A nanobody against an HTH gntR-type domain-containing protein

The starting design was a nanobody modelled against a largely helical surface of an HTH gntR-type domain-containing protein from an unclassified Phylenobacterium. All structures and binding effects described here were computed, not observed in experiments.

Target sequence: MAIRRLEPYRHAVTDLRDRLRTGVLAPGTRIVAKDVSEDLGLSPTPVREAMARLAGEGLLVERRGDGFFVRVPTAPYLAELYRLSLVILLEAQQGERRPRPDLSLVLGGEAQRDPVRAVERLFLAWAGESEGTALGAFYGLVLNQLGPVRRVEAQLLPDLAAEAQALVALAEVPNDHLRRDALTEFHARRVPFAAALAQLLAPADDG

Starting nanobody: EVQLVESGGGLVQAGGSLRLSCVASGIDIEKSIMAWYRQPPGNERDWVATIVDEATRYADSVKGRFTVSRDNAKNTLYLQMNSLEPEDTATYYCWDFRFNIWGQGTLVTVSS

Folding the sequences together gives this model.
Amino acid sequence: MAIRRLEPYRHAVTDLRDRLRTGVLAPGTRIVAKDVSEDLGLSPTPVREAMARLAGEGLLVERRGDGFFVRVPTAPYLAELYRLSLVILLEAQQGERRPRPDLSLVLGGEAQRDPVRAVERLFLAWAGESEGTALGAFYGLVLNQLGPVRRVEAQLLPDLAAEAQALVALAEVPNDHLRRDALTEFHARRVPFAAALAQLLAPADDG
Amino acid sequence: EVQLVESGGGLVQAGGSLRLSCVASGIDIEKSIMAWYRQPPGNERDWVATIVDEATRYADSVKGRFTVSRDNAKNTLYLQMNSLEPEDTATYYCWDFRFNIWGQGTLVTVSS
């Protein structure tokens, strides 16, 4: 009983979260537990529980009488997500941090192939996600909501791969000032584009 | 006003060496994250090397042949290119992370 609950529930949470954070499930899409259950080969109960959790994580929005929808962030909401990402990262990077050449080694090739994912992994590591910190846990929530936004940035922001390469290289050095300046600039560069990014994520008109 | 100006490009025979310079103004290169890129004729820009503080990283295609360095007193970034190959023919650009700006580029032609 307990083992079965944990496995199906975690399967549903993991699958849905991955599809939501990567933008595979488009913003504004209605998510129906029956459809997800059929796709995953799971019963509806653990799927509904997963959907409720994902709404609590900010990836889904419950509309009264209509069920769950993939969040369509407004421009102010996106700007706040970028600012919150910076605040958490700066706090997590407070004080001297030892160099992480292991991160640079692992992420270096990915910075060219998938610059968005390389930076997500770098920022999760810098927030202390693997260490079980509160900052890391909350950073994960912010980062997952930014996932679809980050994946449309190339339409408005040039040189994401160059940016990722620079940030990954920065993990090799103990220079707190450079790291804090780079984090600040990364986020400041994006905040003015919040309205344009929100427009790119907006659902298309129904034809 | 921030500006990057590359120089030192030219024609060189395969196996030869060349040193490119990128003079920066309006920024302090000692406190910058900077990189070299190159654009082969008819192709997109490719990453060559990055320098941050004392750390350097290189694309696999140039590792062991190219060296990025800087002279803080001259506010200048360098790319030392050795054992040049015809595939290294490109316009070379320097780039700054903070301002996301590029120089005008300097052409390197490697003849076989």

Residues are numbered sequentially along each chain, without an antibody numbering scheme. The nanobody's Ile33 and Val52 covered a nonpolar strip formed by the target's Ala166, Ala169, Leu170 and Val173. In CDR2, Asp53 hydrogen bonded to target Asn175, and Arg57 formed a salt bridge with target Glu172. In CDR3, Trp95 lay over target Ala162 and Ala166, while Phe97 sat among target Glu163, Ala166, Leu167, Ala182 and Glu185. Framework residues Tyr37, Trp47 and Trp102 also touched the target.

The first mutant, R57K, outperformed the start in silico. Arginine had hydrogen bonded to target Ser104 and Gln165 besides pairing with Glu172, and lysine kept only the salt bridge. Elsewhere, the binder's Thr50 met target Ala169, and its Asn100 hydrogen bonded to the backbone of target Pro158. The slimmer side chain may have let the nanobody settle while preserving the charge pair. This mutant became the working design.

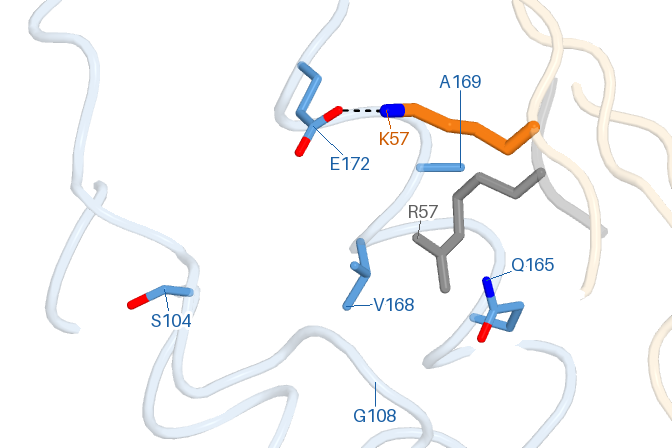
R57K near target Gln165, Ala169 and Glu172, with the old side chain in gray, the new one in orange and target residues in blue. The close-ups each come from a single predicted structure, whose polar contacts are dashed; the discussion ignores those that don't recur across predictions.

D53N/F97W/R98L was predicted to bind far more weakly than the working design. Asp53 and Phe97 had held their starting contacts, and the binder's Arg98 had rested on target Glu185, with a backbone hydrogen bond to Arg189. The mutant had no reliable placement. Tryptophan may have been too bulky for the Phe97 site, but the three substitutions could not be judged separately.

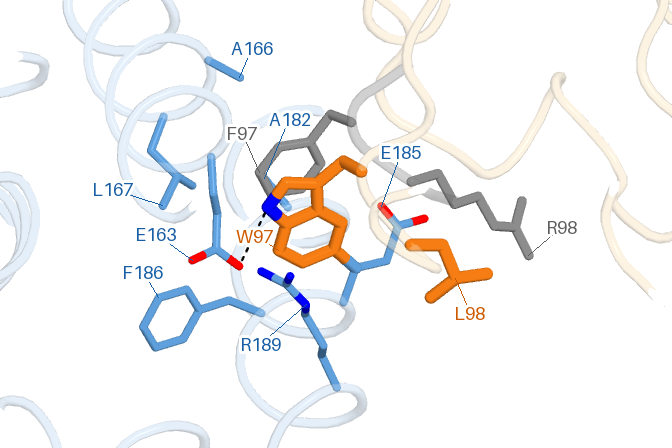
F97W and R98L near target Leu167, Ala182, Glu185 and Arg189.

K31P, in CDR1, also underperformed by a wide margin in silico. Lys31 had only grazed target Leu178, and proline made no lasting contact. Yet the nanobody shifted, losing the contacts of its Thr50 with target Ala169, Arg98 with Glu185 and Asn100 with Pro158. Proline restricts the backbone, so a distorted loop is a likelier cause than the missing lysine.

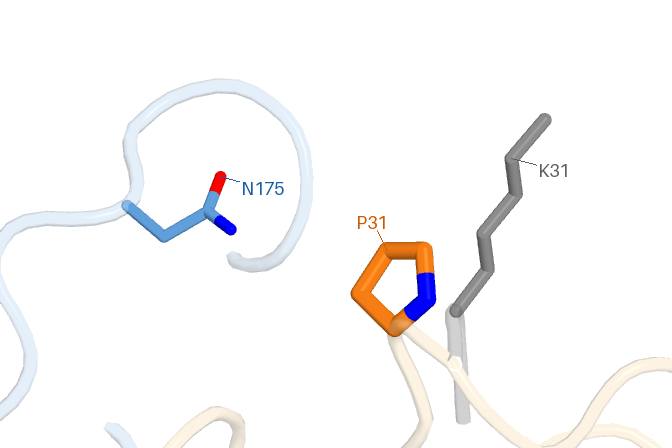
K31P beside target Asn175.

With D53Y, predicted binding weakened. Aspartate had touched target Val173 and hydrogen bonded to Asn175. Tyrosine instead reached target Asp176 and Leu178, hydrogen bonding to the former, while the binder's Val52 lost touch with target Ala169. The new contacts apparently did not repay the loss of a close fit against this target loop.

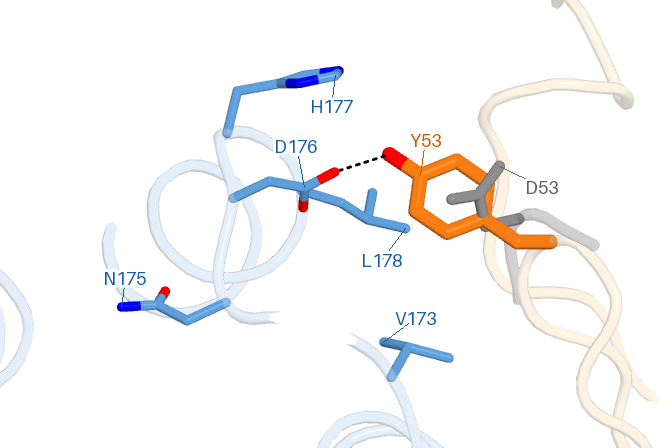
D53Y among target Val173, Asn175, Asp176 and Leu178.

R98F fell far behind the working design in silico. Arginine had sat by target Glu185 and Arg189, but the mutant adopted a different pose, with phenylalanine against target Arg121 and its backbone hydrogen bonded to Ser130. Since the whole nanobody had moved, this said little about how the ring would suit the original site. Arg98 stayed.

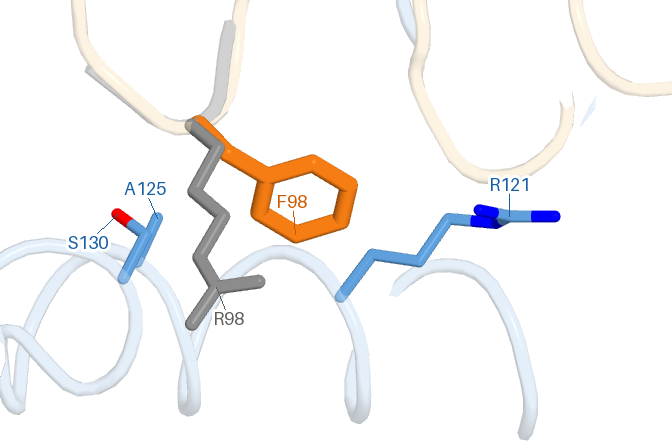
R98F near target Arg121, Ala125 and Ser130, with the old binder laid onto the new pose.

For K57Y/W95Y/F97N, the prediction was much weaker binding. The substitutions removed the charge that paired with target Glu172, shrank the ring over target Ala162, Glu163 and Ala166, and put a small polar group where phenylalanine had met target Leu167 and Ala182. No trustworthy pose emerged, and any of these changes could have contributed.

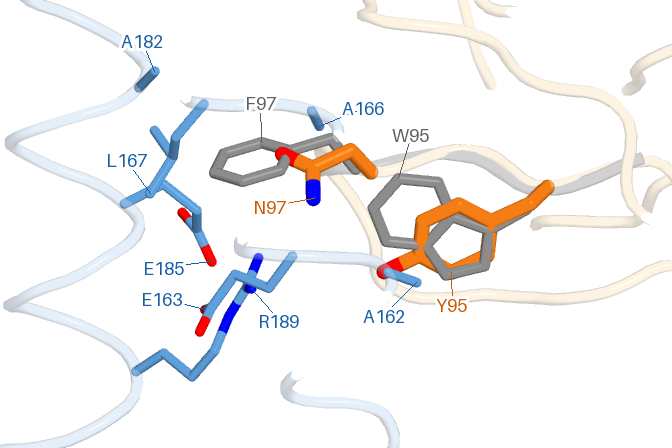
F97N and W95Y near target Ala162, Ala166, Leu167 and Ala182, with the mutant laid onto the earlier design's pose.

F97R on its own heavily underperformed in silico. Phenylalanine had filled the space around target Ala166, Leu167 and Ala182, and with arginine the nanobody could not be placed with confidence. Although target Glu163 and Glu185 border this site, it seemed to need a neutral ring more than a complementary charge.

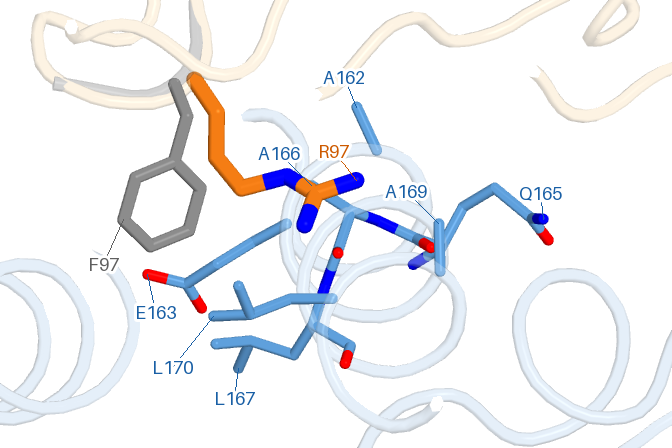
F97R near target Glu163, Ala166 and Leu167, with the mutant laid onto the earlier design's pose.

N100F left predicted binding about the same. Asparagine's hydrogen bond to the backbone of target Pro158 gave way to ring contacts with target Pro158, Asp159, Glu163 and Arg189, and the binder's Lys57 picked up target Ala169. Covering this mostly charged patch brought no evident benefit, and the substitution was not kept.

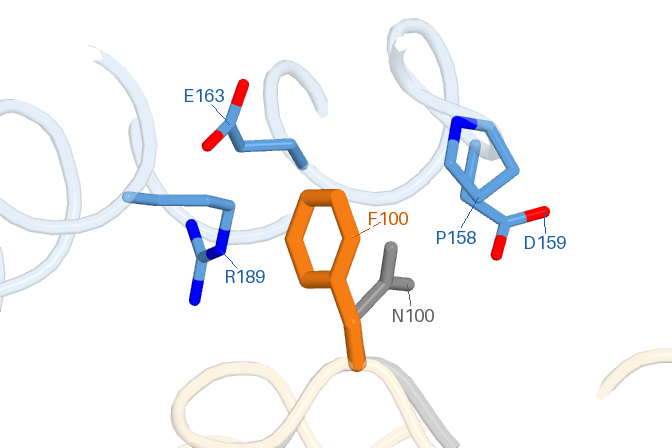
N100F beside target Pro158, Asp159, Glu163 and Arg189.

D53E was predicted to bind more weakly than the working design. Like aspartate, glutamate touched target Val173 and hydrogen bonded to Asn175, and it also rested against that asparagine. Across the interface, however, the binder's Arg98 lost contact with target Glu185. The local contacts offered no clear explanation for the decline.

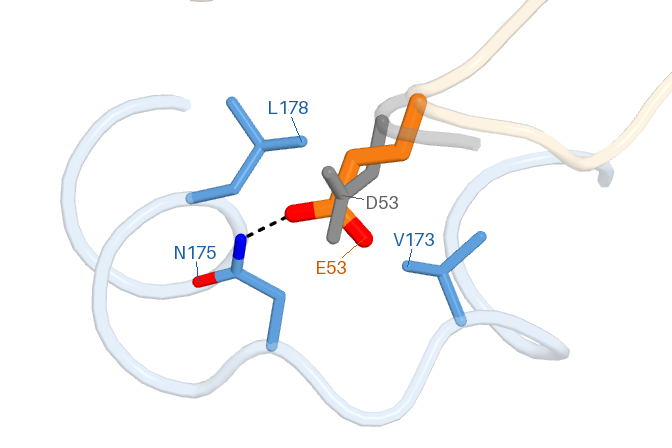
D53E beside target Val173, Asn175 and Leu178.

T56K/F99K/N100H outperformed the working design in silico. Binder positions 56 and 99 had no stable target contact before or after. Histidine traded asparagine's bond to target Pro158 for contacts with Glu163 and Arg189. The binder's Ile33 left target Leu178, and the backbones of Phe97 and Arg98 lost their hydrogen bonds to target Arg189. The added lysines may have complemented this acidic surface from a distance, but no single substitution could be credited. All three were carried forward.

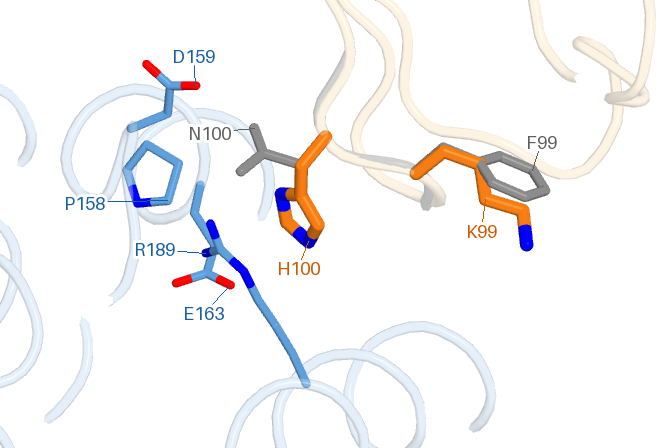
N100H and F99K, shown with target Pro158, Asp159, Glu163 and Arg189.

W95K sharply weakened predicted binding. Tryptophan had spread across target Ala162, Glu163 and Ala166, whereas the lysine mutant found no dependable pose. Alanines leave a helix face open to a broad, flat ring, and a flexible charged chain was probably a poor replacement.

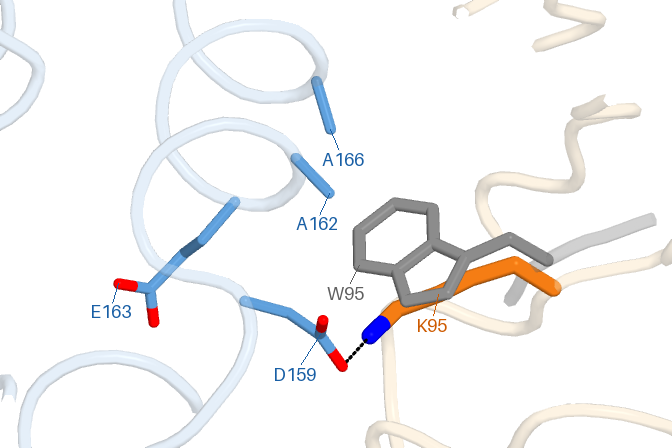
W95K near target Asp159, Ala162, Glu163 and Ala166.

R98F, made in the updated working design, was predicted to bind more tightly. Here arginine had formed salt bridges with target Asp181 and Glu185. Phenylalanine lay against both and also reached target Leu178 and Ala182, while the binder's His100 lost contact with target Glu163. Covering that nonpolar surface plausibly outweighed the lost charge pairs. The same substitution had displaced the nanobody earlier, so its value apparently depended on the intervening changes at positions 56, 99 and 100. Phe98 joined the working design.

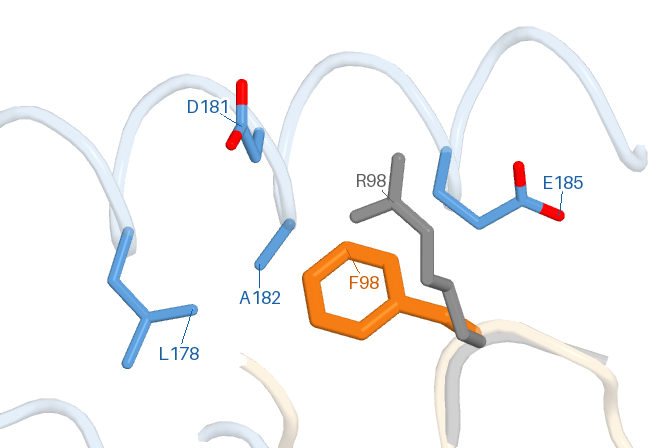
R98F against target Leu178, Asp181, Ala182 and Glu185.

Restoring asparagine with H100N made no appreciable difference in silico. Histidine had hydrogen bonded to target Glu185 and leaned on Arg189, while asparagine merely brushed target Pro158, Asp159 and Arg189. The binder's Phe97 regained its backbone bond to Arg189, and Lys57 added contact with target Ala169 and Glu172, perhaps compensating. His100 was retained, though it looked dispensable.

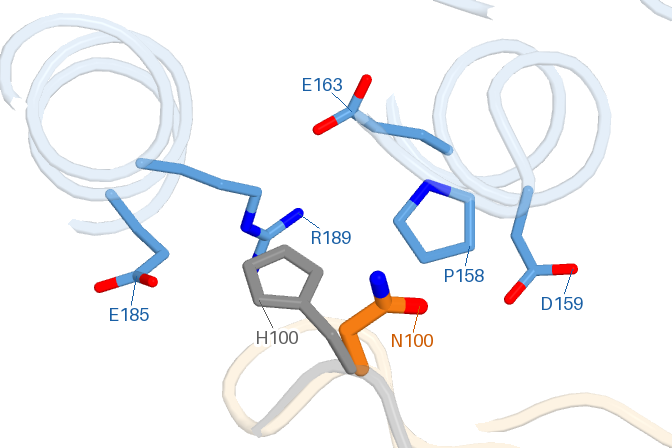
H100N near target Pro158, Asp159, Glu185 and Arg189.

F97Y performed about as well as the working design in silico. Tyrosine kept all of phenylalanine's side-chain contacts and added a hydrogen bond to the backbone of target Ala182. The shared ring seemed to be what mattered, with the new bond perhaps only offsetting the cost of taking a hydroxyl out of water. Phe97 remained.

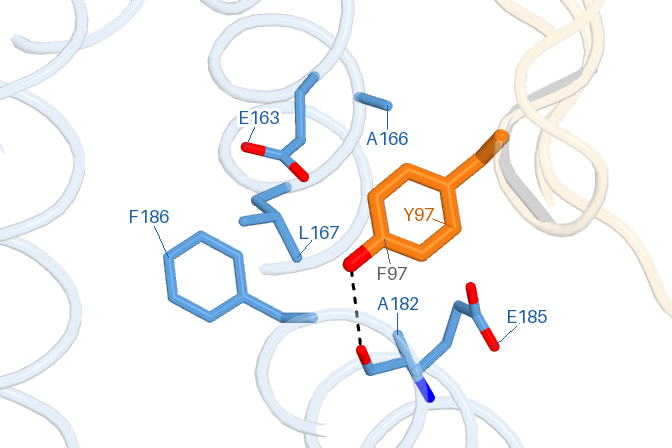
F97Y among target Glu163, Ala166, Leu167, Ala182 and Glu185.

D53E, tried again, left predicted binding essentially unchanged. Both acids touched target Val173 and Asn175 and hydrogen bonded to the latter. The binder's Trp47, Lys57 and Trp95 gained contacts with target Gln112, Glu172 and Asp159, respectively. The longer acid was tolerated in this background but had helped in neither, and Asp53 was kept.

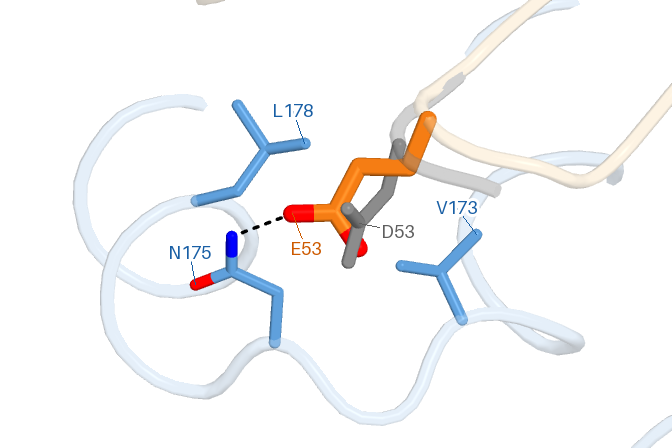
D53E next to target Val173, Asn175 and Leu178.

K31N/T50L/A55K came out level with the working design in silico. Asparagine, like lysine, only skimmed target Leu178. Leucine extended threonine's contact with target Ala169 to Gln165 and Ala166. Lys55 pressed on target Val173, which alanine had hardly reached, and formed a salt bridge with Glu172, already paired with the binder's Lys57. The extra contacts may have been redundant, or opposing effects may have cancelled. None of these substitutions was adopted.

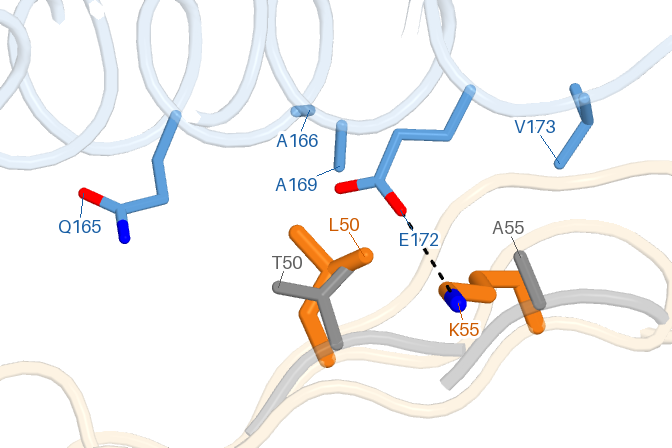
T50L and A55K near target Gln165, Ala166, Ala169, Glu172 and Val173.

The best design overall carried T56K/R57K/R98F/F99K/N100H. It was predicted to bind far more tightly than the start, with a confidently modelled interface.

Final nanobody: EVQLVESGGGLVQAGGSLRLSCVASGIDIEKSIMAWYRQPPGNERDWVATIVDEAKKYADSVKGRFTVSRDNAKNTLYLQMNSLEPEDTATYYCWDFFKHIWGQGTLVTVSS

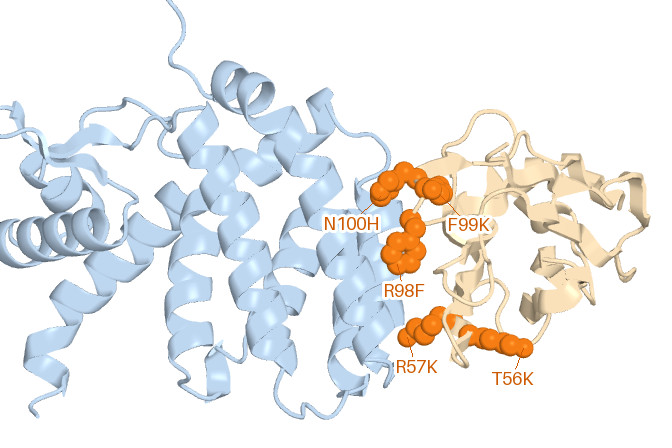
The whole final complex, with the target in pale blue, the binder in pale orange and side chains that differ from the start as orange spheres.

For this target, the predictions favored aromatic cover of the helical surface: tryptophan at binder position 95 over target Ala162 and Ala166, and phenylalanine or tyrosine at 97 against target Leu167 and Ala182. Phenylalanine at 98 extended that cover to target Leu178, but helped only with Lys56, Lys99 and His100 in place. The binder's Ile33 and Val52, never varied, supplied nonpolar contact around target Leu170. At the polar margin, the predictions favored lysine at binder position 57 for target Glu172 and a short acid at 53 for target Asn175, while position 100 was permissive. They argued against positive charges in place of the rings at 95 and 97, proline at 31 and tyrosine at 53, and against assuming that more contacts mean a better design.